A valine on a strand of the target lay at the centre of the starting interface, where a 124-residue nanobody met both its backbone and its side chain. The target was a bacterial IS110 family transposase, possibly a single domain of it. All structures, and every gain, loss or tie described here, were estimated by computation rather than measured.

Target sequence: MKFYIKQHKYYCSIDLHTRSMYVCILDSKSQVKFHKNIKTSPDALMKAIKPYLDDLVVAHVLPALGSRFL

Starting nanobody: QVQLQESGGGLVQAGDSLRLSCAASGRTSSIGSMGWFRQAPGKEREFVAGILWRLGLTHYADFVKGRFTISRDNVKNTVYLQMNSLKPEDTAVYYCAAGSESAFSRKPEKFDYWGQGTQVTVSS

Predicted complex (target, then binder):
Amino acid sequence: MKFYIKQHKYYCSIDLHTRSMYVCILDSKSQVKFHKNIKTSPDALMKAIKPYLDDLVVAHVLPALGSRFL
Amino acid sequence: QVQLQESGGGLVQAGDSLRLSCAASGRTSSIGSMGWFRQAPGKEREFVAGILWRLGLTHYADFVKGRFTISRDNVKNTVYLQMNSLKPEDTAVYYCAAGSESAFSRKPEKFDYWGQGTQVTVSS
């Protein structure tokens, strides 16, 4: 599957809810770098991911809600 | 399969503003992120700004210091770079880039599609 997925340093998953979201950031070895429930806001998310912006894939559980949120 | 066309470059004076546009065509549903890079003569191509296509999250190179803003027009499949308070050191060819993943990256090799570039020249 190498042709469809590029290697990245960090991978972010988001479980998005109305008032909070559970943000998990893993490195390329699946080690947890961030794992917290934070306020549902673009500013809170950007603050959490800022240390990892060098090379970060961002995914979320509810894409349609994520689009409306942001 | 994705074509990118930049426009909006030109000659301006220090302190002026300029807005670059990048129109995407082709398999635009495959775009996960877009960004702007620039290259001055004799220098390597460097990251300026990036945007995640669906989430709208943005990030900027440190040298931008709030002077540039990246944005997206969902109707036109177009990304913009609003450049304010331009300085002579901003003189470069500006390139639009697109990648298939929803990912922040500052490295050119992580982007799959590139435009031909638009020249921005800032005189003092």

Residues are numbered sequentially along each chain, without an antibody scheme, and all edits were to the nanobody. Initially, CDR3 Ser102 and Phe104 formed backbone hydrogen bonds with that valine, target Val58, and with target Leu56. CDR2 leucines covered neighbouring hydrophobic surface, while charged CDR3 residues met target Lys6, Gln7, His8 and Asp55. Each variant was made from, and compared with, the best design so far, called the working design.

Leu52Gly removed a CDR2 side chain that rested against target Val58. The variant was predicted to bind worse and was set aside. It could not be placed reliably on the target, perhaps because glycine gave up hydrophobic cover and loosened the loop.

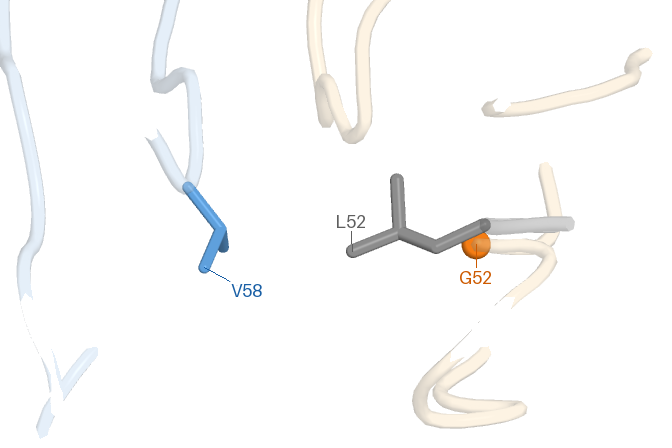
Leu52Gly beside target Val58, with the old side chain gray, the new residue orange and the target blue. These views use one predicted model apiece and draw its polar contacts as dashes; the description keeps to bonds found in a majority of the models.

Glu101Tyr + Ser105Asp replaced a CDR3 glutamate hydrogen-bonded to target His8 and the Lys6 backbone, and a serine that grazed target residues 53–55. Predicted binding was about the same, and neither edit was kept. Tyr101 lay against target Tyr4, Lys6 and His8. Asp105 hydrogen-bonded to His8 but approached the like-charged target Asp55, so gains and costs may have cancelled.

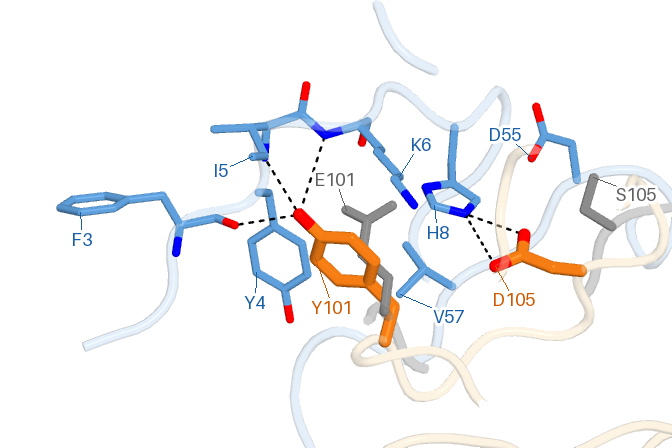
Glu101Tyr + Ser105Asp near target Tyr4, Lys6, His8 and Asp55.

Ser100Asn + Phe104Ser changed a serine that brushed target Lys6 and a phenylalanine set against target Ile49, Leu53, Leu56 and Val58. By the model, this variant was more likely to bind, and it became the working design. Asn100 made no lasting contact. Ser104 kept the backbone pairing and added hydrogen bonds to the backbone of target Leu53 and Leu56. These may have compensated for the lost ring, although neither edit was tested alone.

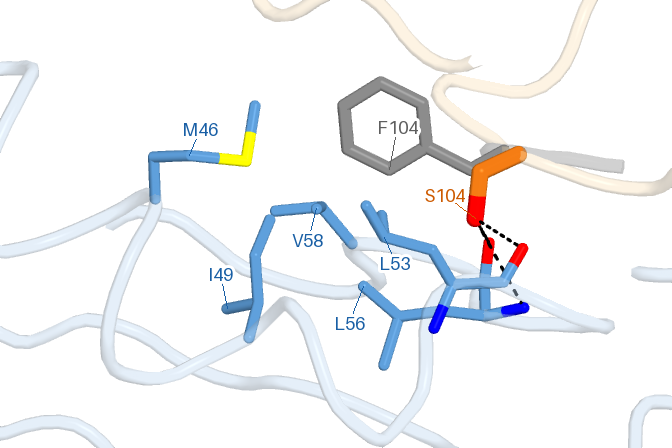
Phe104Ser among target Met46, Ile49, Leu53, Leu56 and Val58.

Ser102Arg lengthened a residue whose backbone paired with target Val58. It left predicted binding essentially unchanged and was not adopted. Arginine preserved the pairing, as expected for a main-chain interaction, and added a hydrogen bond to the Val58 backbone without evident benefit.

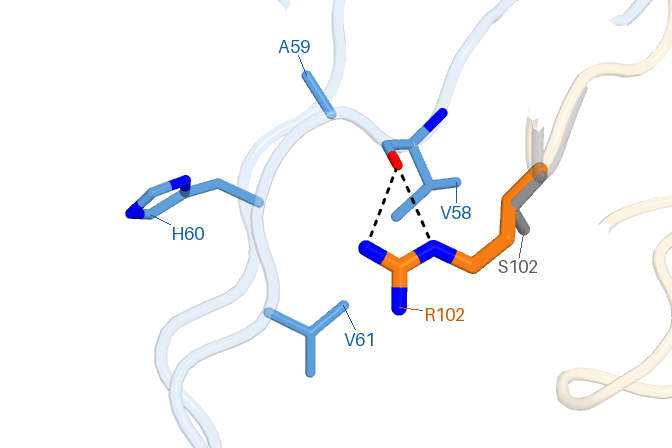
Ser102Arg alongside target Val58, Ala59, His60 and Val61.

Leu57Ser + Glu101Arg + Glu109Met altered a CDR2 leucine touching target Leu45 and Met46, the glutamate bonded to target Lys6 and His8, and another glutamate at the fringe of Lys6. The model made this variant far less likely to bind, and it was dropped. No dependable complex emerged. Lost hydrophobic contact and a more positive charge near Lys6 were both plausible causes.

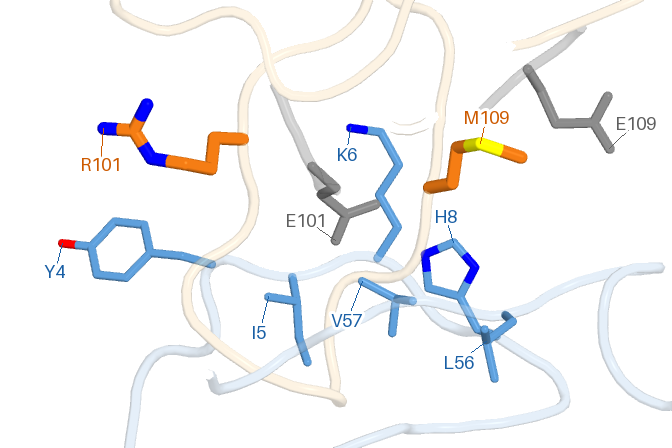
Glu101Arg + Glu109Met laid onto the earlier design's pose, near target Lys6, His8 and Val57.

Leu55Met + Ser102Arg + Ser104Phe changed a CDR2 leucine touching target Val58 and Phe69, and both serines paired with the target strand. The combination was predicted to bind better and was carried forward. Met55 reached target Ser67 and Leu70, Arg102 leaned on Val58, and the restored Phe104 met Met46, Ile49 and Leu53. Nanobody Arg106 also gained a backbone hydrogen bond with target Asp54. Longer strand pairing and broader hydrophobic cover may have helped, but no single edit could be credited.

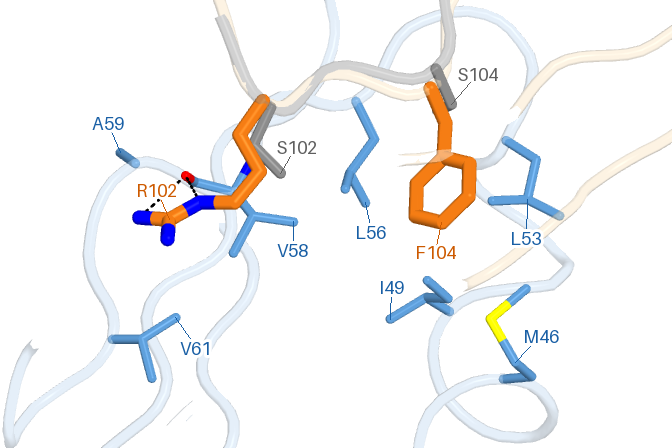
Ser104Phe + Ser102Arg with target Met46, Ile49, Leu53, Leu56 and Val58.

Arg102Leu replaced the arginine that contacted and hydrogen-bonded to target Val58. Predicted binding was worse, so arginine stayed. Leucine retained the backbone pairing and the nonpolar contact but lost the additional hydrogen bond. Because serine had earlier matched arginine, the result suggested a preference for a polar side chain rather than a need for positive charge.

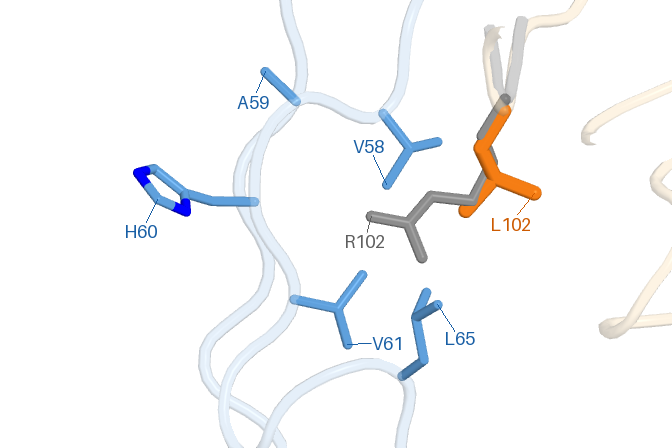
Arg102Leu beside target Val58, Ala59, His60 and Val61.

Ser105Met replaced a serine that now hydrogen-bonded to target Asp55. This variant was more likely to bind, by the model, and became the working design. Met105 lay against target His8, and nanobody Phe104 gained contact with target Leu56 and Val58. The longer, flexible side chain probably buried enough surface to outweigh the lost hydrogen bond.

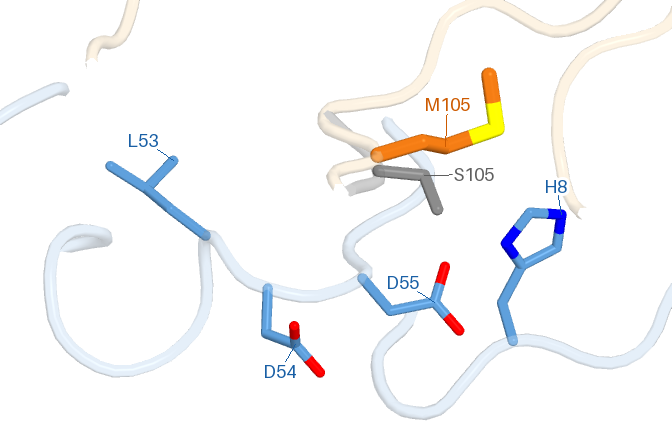
Ser105Met near target His8, Leu53, Asp54 and Asp55.

Arg106Thr + Asp112Ala changed an arginine lying along target Leu53 and Asp54, and an aspartate salt-bridged to target Lys6. The model found no appreciable difference in binding, and the pair was not kept. Thr106 held the backbone bond with Asp54 and added another hydrogen bond to it, while Ala112 lost contact. The salt bridge was apparently dispensable, or its loss was offset.

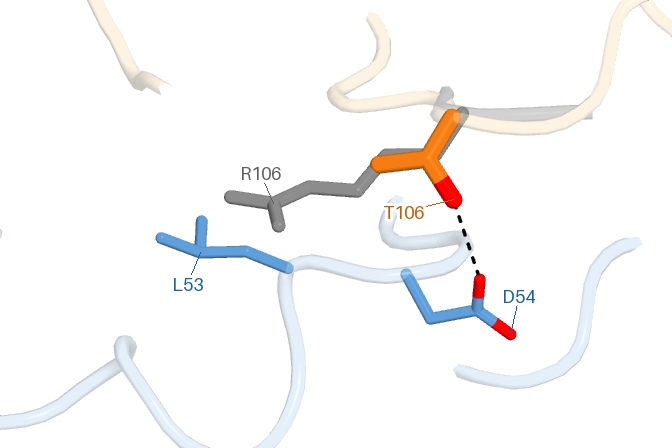
Arg106Thr next to target Leu53 and Asp54.

Met55Gln + Met105Asn + Phe111Asp replaced methionines touching target Val61 and Leu70, and target His8, respectively, along with a phenylalanine at the edge of target Lys6. The variant was predicted to bind far worse and was discarded. Its position on the target was uncertain. Making all three residues polar may have weakened the interface or disturbed the CDR3 conformation.

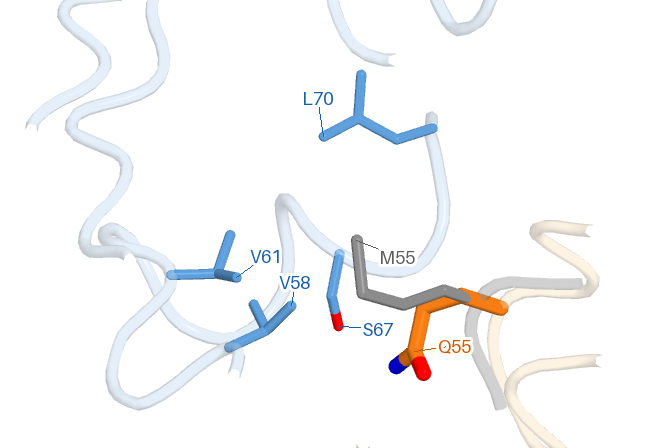
Met55Gln laid onto the earlier design's pose, near target Val58, Val61, Ser67 and Leu70.

Lys110Tyr replaced a CDR3 lysine that formed a salt bridge with target Asp55 and hydrogen bonds with target Lys6 and Gln7. By the model, binding became far less likely, and lysine was retained. Tyr110 hydrogen-bonded to Asp55, but the salt bridge and the Gln7 bond disappeared, as did the pairing of nanobody Arg106 with target Asp54. In this setting, the ring appeared to unsettle the loop.

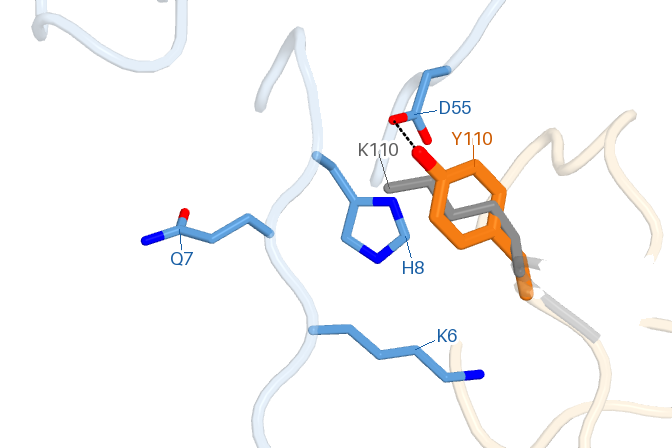
Lys110Tyr among target Lys6, Gln7, His8 and Asp55.

Phe104Leu + Arg106Thr shrank the residue spanning target Met46, Ile49, Leu53, Leu56 and Val58, and changed the arginine beside target Asp54. Predicted binding was far worse, and both edits were rejected. No reliable arrangement was found. The earlier tolerance of Thr106 cast suspicion on Leu104, which offered neither phenylalanine's broad ring nor serine's hydroxyl, although the edits may have acted together.

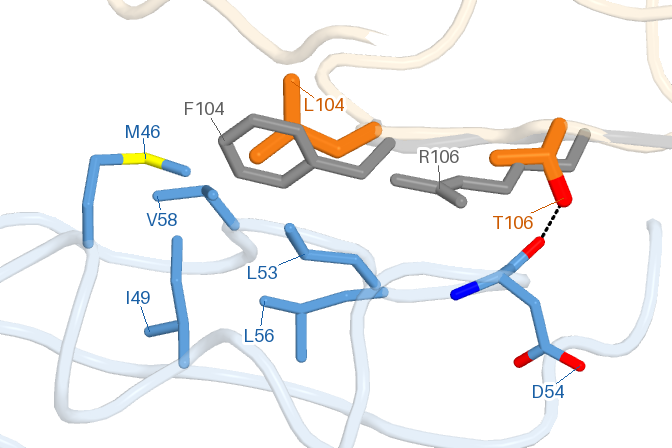
Phe104Leu + Arg106Thr with target Met46, Ile49, Leu53, Asp54, Leu56 and Val58.

Met55Leu + Ala103Ile + Arg106Thr changed residues touching target Val61 and Leu70, target Val57, and target Leu53 and Asp54, respectively. This variant was far less likely to bind, by the model, and was not pursued. Leu55 kept only Val61, Ile103 still met Val57, and Thr106 lost steady contact. Nanobody Met105 also left target His8. The bulkier isoleucine may have shifted the paired strand, but its effect was not isolated.

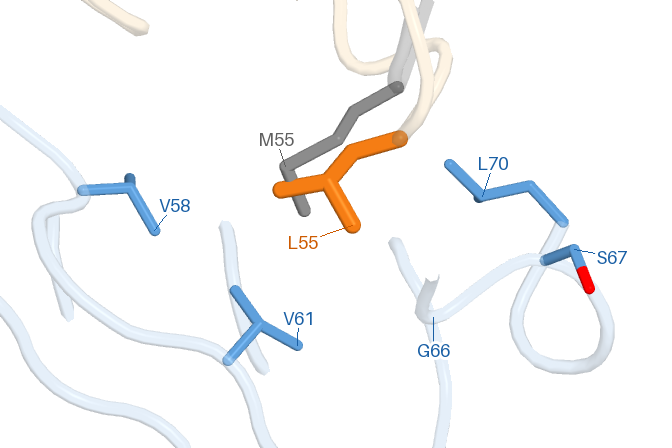
Met55Leu near target Val58, Val61, Ser67 and Leu70.

Gly99Tyr + Lys110Tyr replaced a CDR3 glycine without stable target contact and the lysine paired with target Asp55. The pair was predicted to bind better and became the working design. Tyr99 stacked against and hydrogen-bonded to target His8, while nanobody Glu101 and Met105 left that residue. Tyr110 now lay against target Lys6 and His8 and kept the Gln7 bond. Since Lys110Tyr alone had been strongly unfavourable, the gain depended on Tyr99, which may have helped seat the second ring.

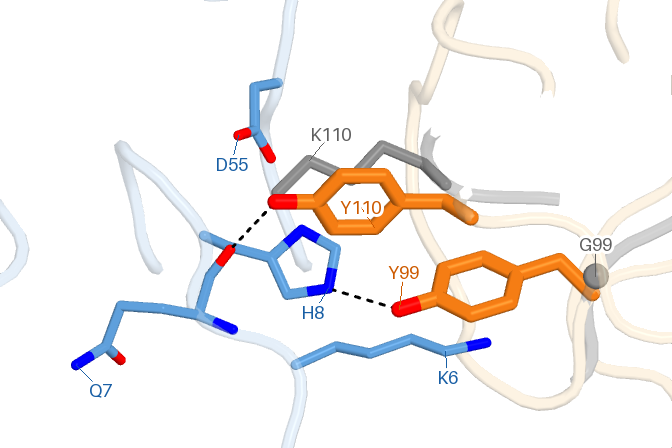
Gly99Tyr + Lys110Tyr around target Lys6, Gln7, His8 and Asp55.

Leu57His + Tyr110His altered the leucine on target Met46 and the tyrosine against target Lys6 and His8. The model predicted far worse binding, so the working design stood. His57 still touched Met46 and added a hydrogen bond to the target Leu70 backbone, while His110 kept its hydrogen bonds but lost His8. That loss, or greater polarity beside Met46, may have contributed, though the modest contact changes did not explain so large a drop.

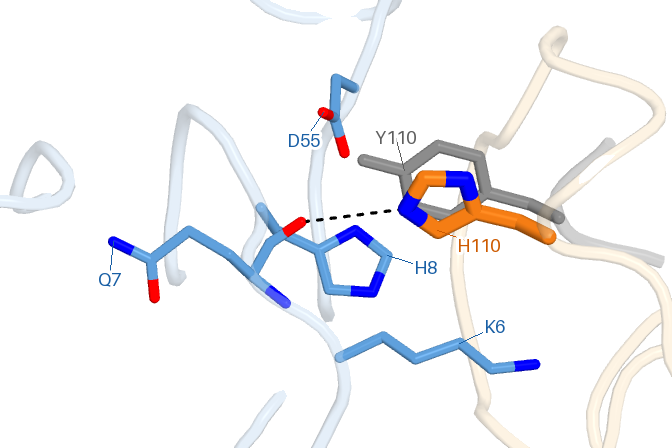
Tyr110His beside target Lys6, Gln7, His8 and Asp55.

Ser33Ala + Arg54Glu + Asn100Arg changed one residue in each CDR, none with persistent target contact. The variant was less likely to bind, by the model, and was set aside. Glu54 gained a salt bridge with target Arg68 and a hydrogen bond to Ser67, Arg100 skimmed target Tyr4, and Ala33 remained out of contact. These contacts did not account for the decline.

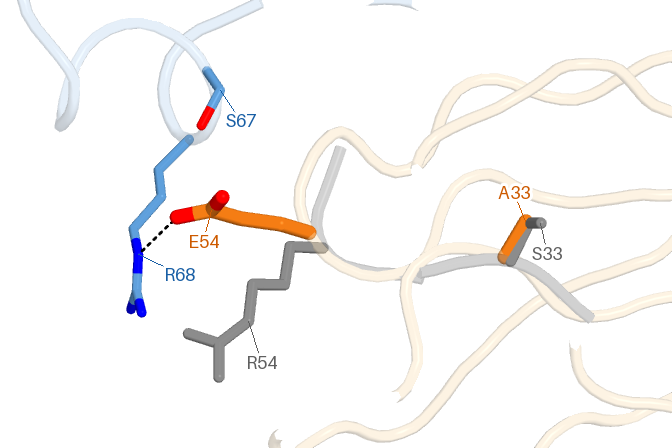
Arg54Glu + Ser33Ala, shown with target Ser67 and Arg68.

Arg54Glu + Thr58Ala changed the same non-contacting CDR2 arginine and a threonine that only grazed target Met46. Predicted binding stayed about level, and the edits were not kept. Glu54 again engaged target Ser67 and Arg68, and Ala58 remained marginal. This peripheral salt bridge seemed to add little, which pointed tentatively to Ser33Ala or Asn100Arg as the source of the preceding loss.

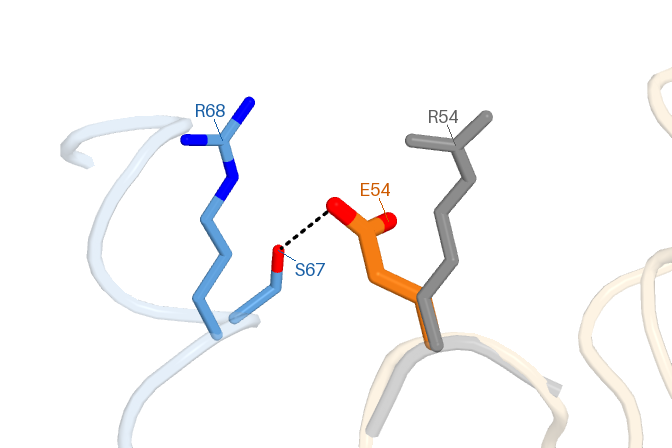
Arg54Glu facing target Ser67 and Arg68.

The best design overall was the one produced by Gly99Tyr + Lys110Tyr. Relative to the start, it carried Leu55Met + Gly99Tyr + Ser100Asn + Ser102Arg + Ser105Met + Lys110Tyr. It was predicted to bind far better, with a confidently modelled interface.

Final nanobody: QVQLQESGGGLVQAGDSLRLSCAASGRTSSIGSMGWFRQAPGKEREFVAGILWRMGLTHYADFVKGRFTISRDNVKNTVYLQMNSLKPEDTAVYYCAAYNERAFMRKPEYFDYWGQGTQVTVSS

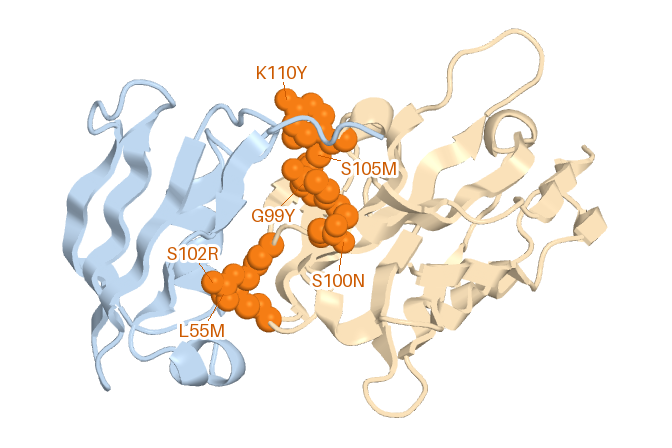
The final complex, with the target pale blue, the nanobody pale orange and side chains that differ from the start as orange spheres.

Overall, the predictions favoured a CDR3 whose backbone paired with target Leu56 and Val58 through nanobody positions 104 and 102. Position 102 suited arginine or serine, and position 103 remained a small alanine against target Val57. Phe104 covered target Met46, Ile49 and Leu53 in the best design, although serine was viable earlier. Methionine was favoured at 105, as were tyrosines together at 99 and 110 around target His8 and Lys6. In CDR2, the better designs kept Leu52 and hydrophobic residues at 55 and 57, facing target Leu70 and Met46. The predictions argued against Gly52, Leu102 and Tyr110 without Tyr99. Less directly, since these came in combinations, they disfavoured Ile103, Leu104, His110 and polar residues at 55 or 57. A salt bridge to target Arg68 brought no predicted advantage.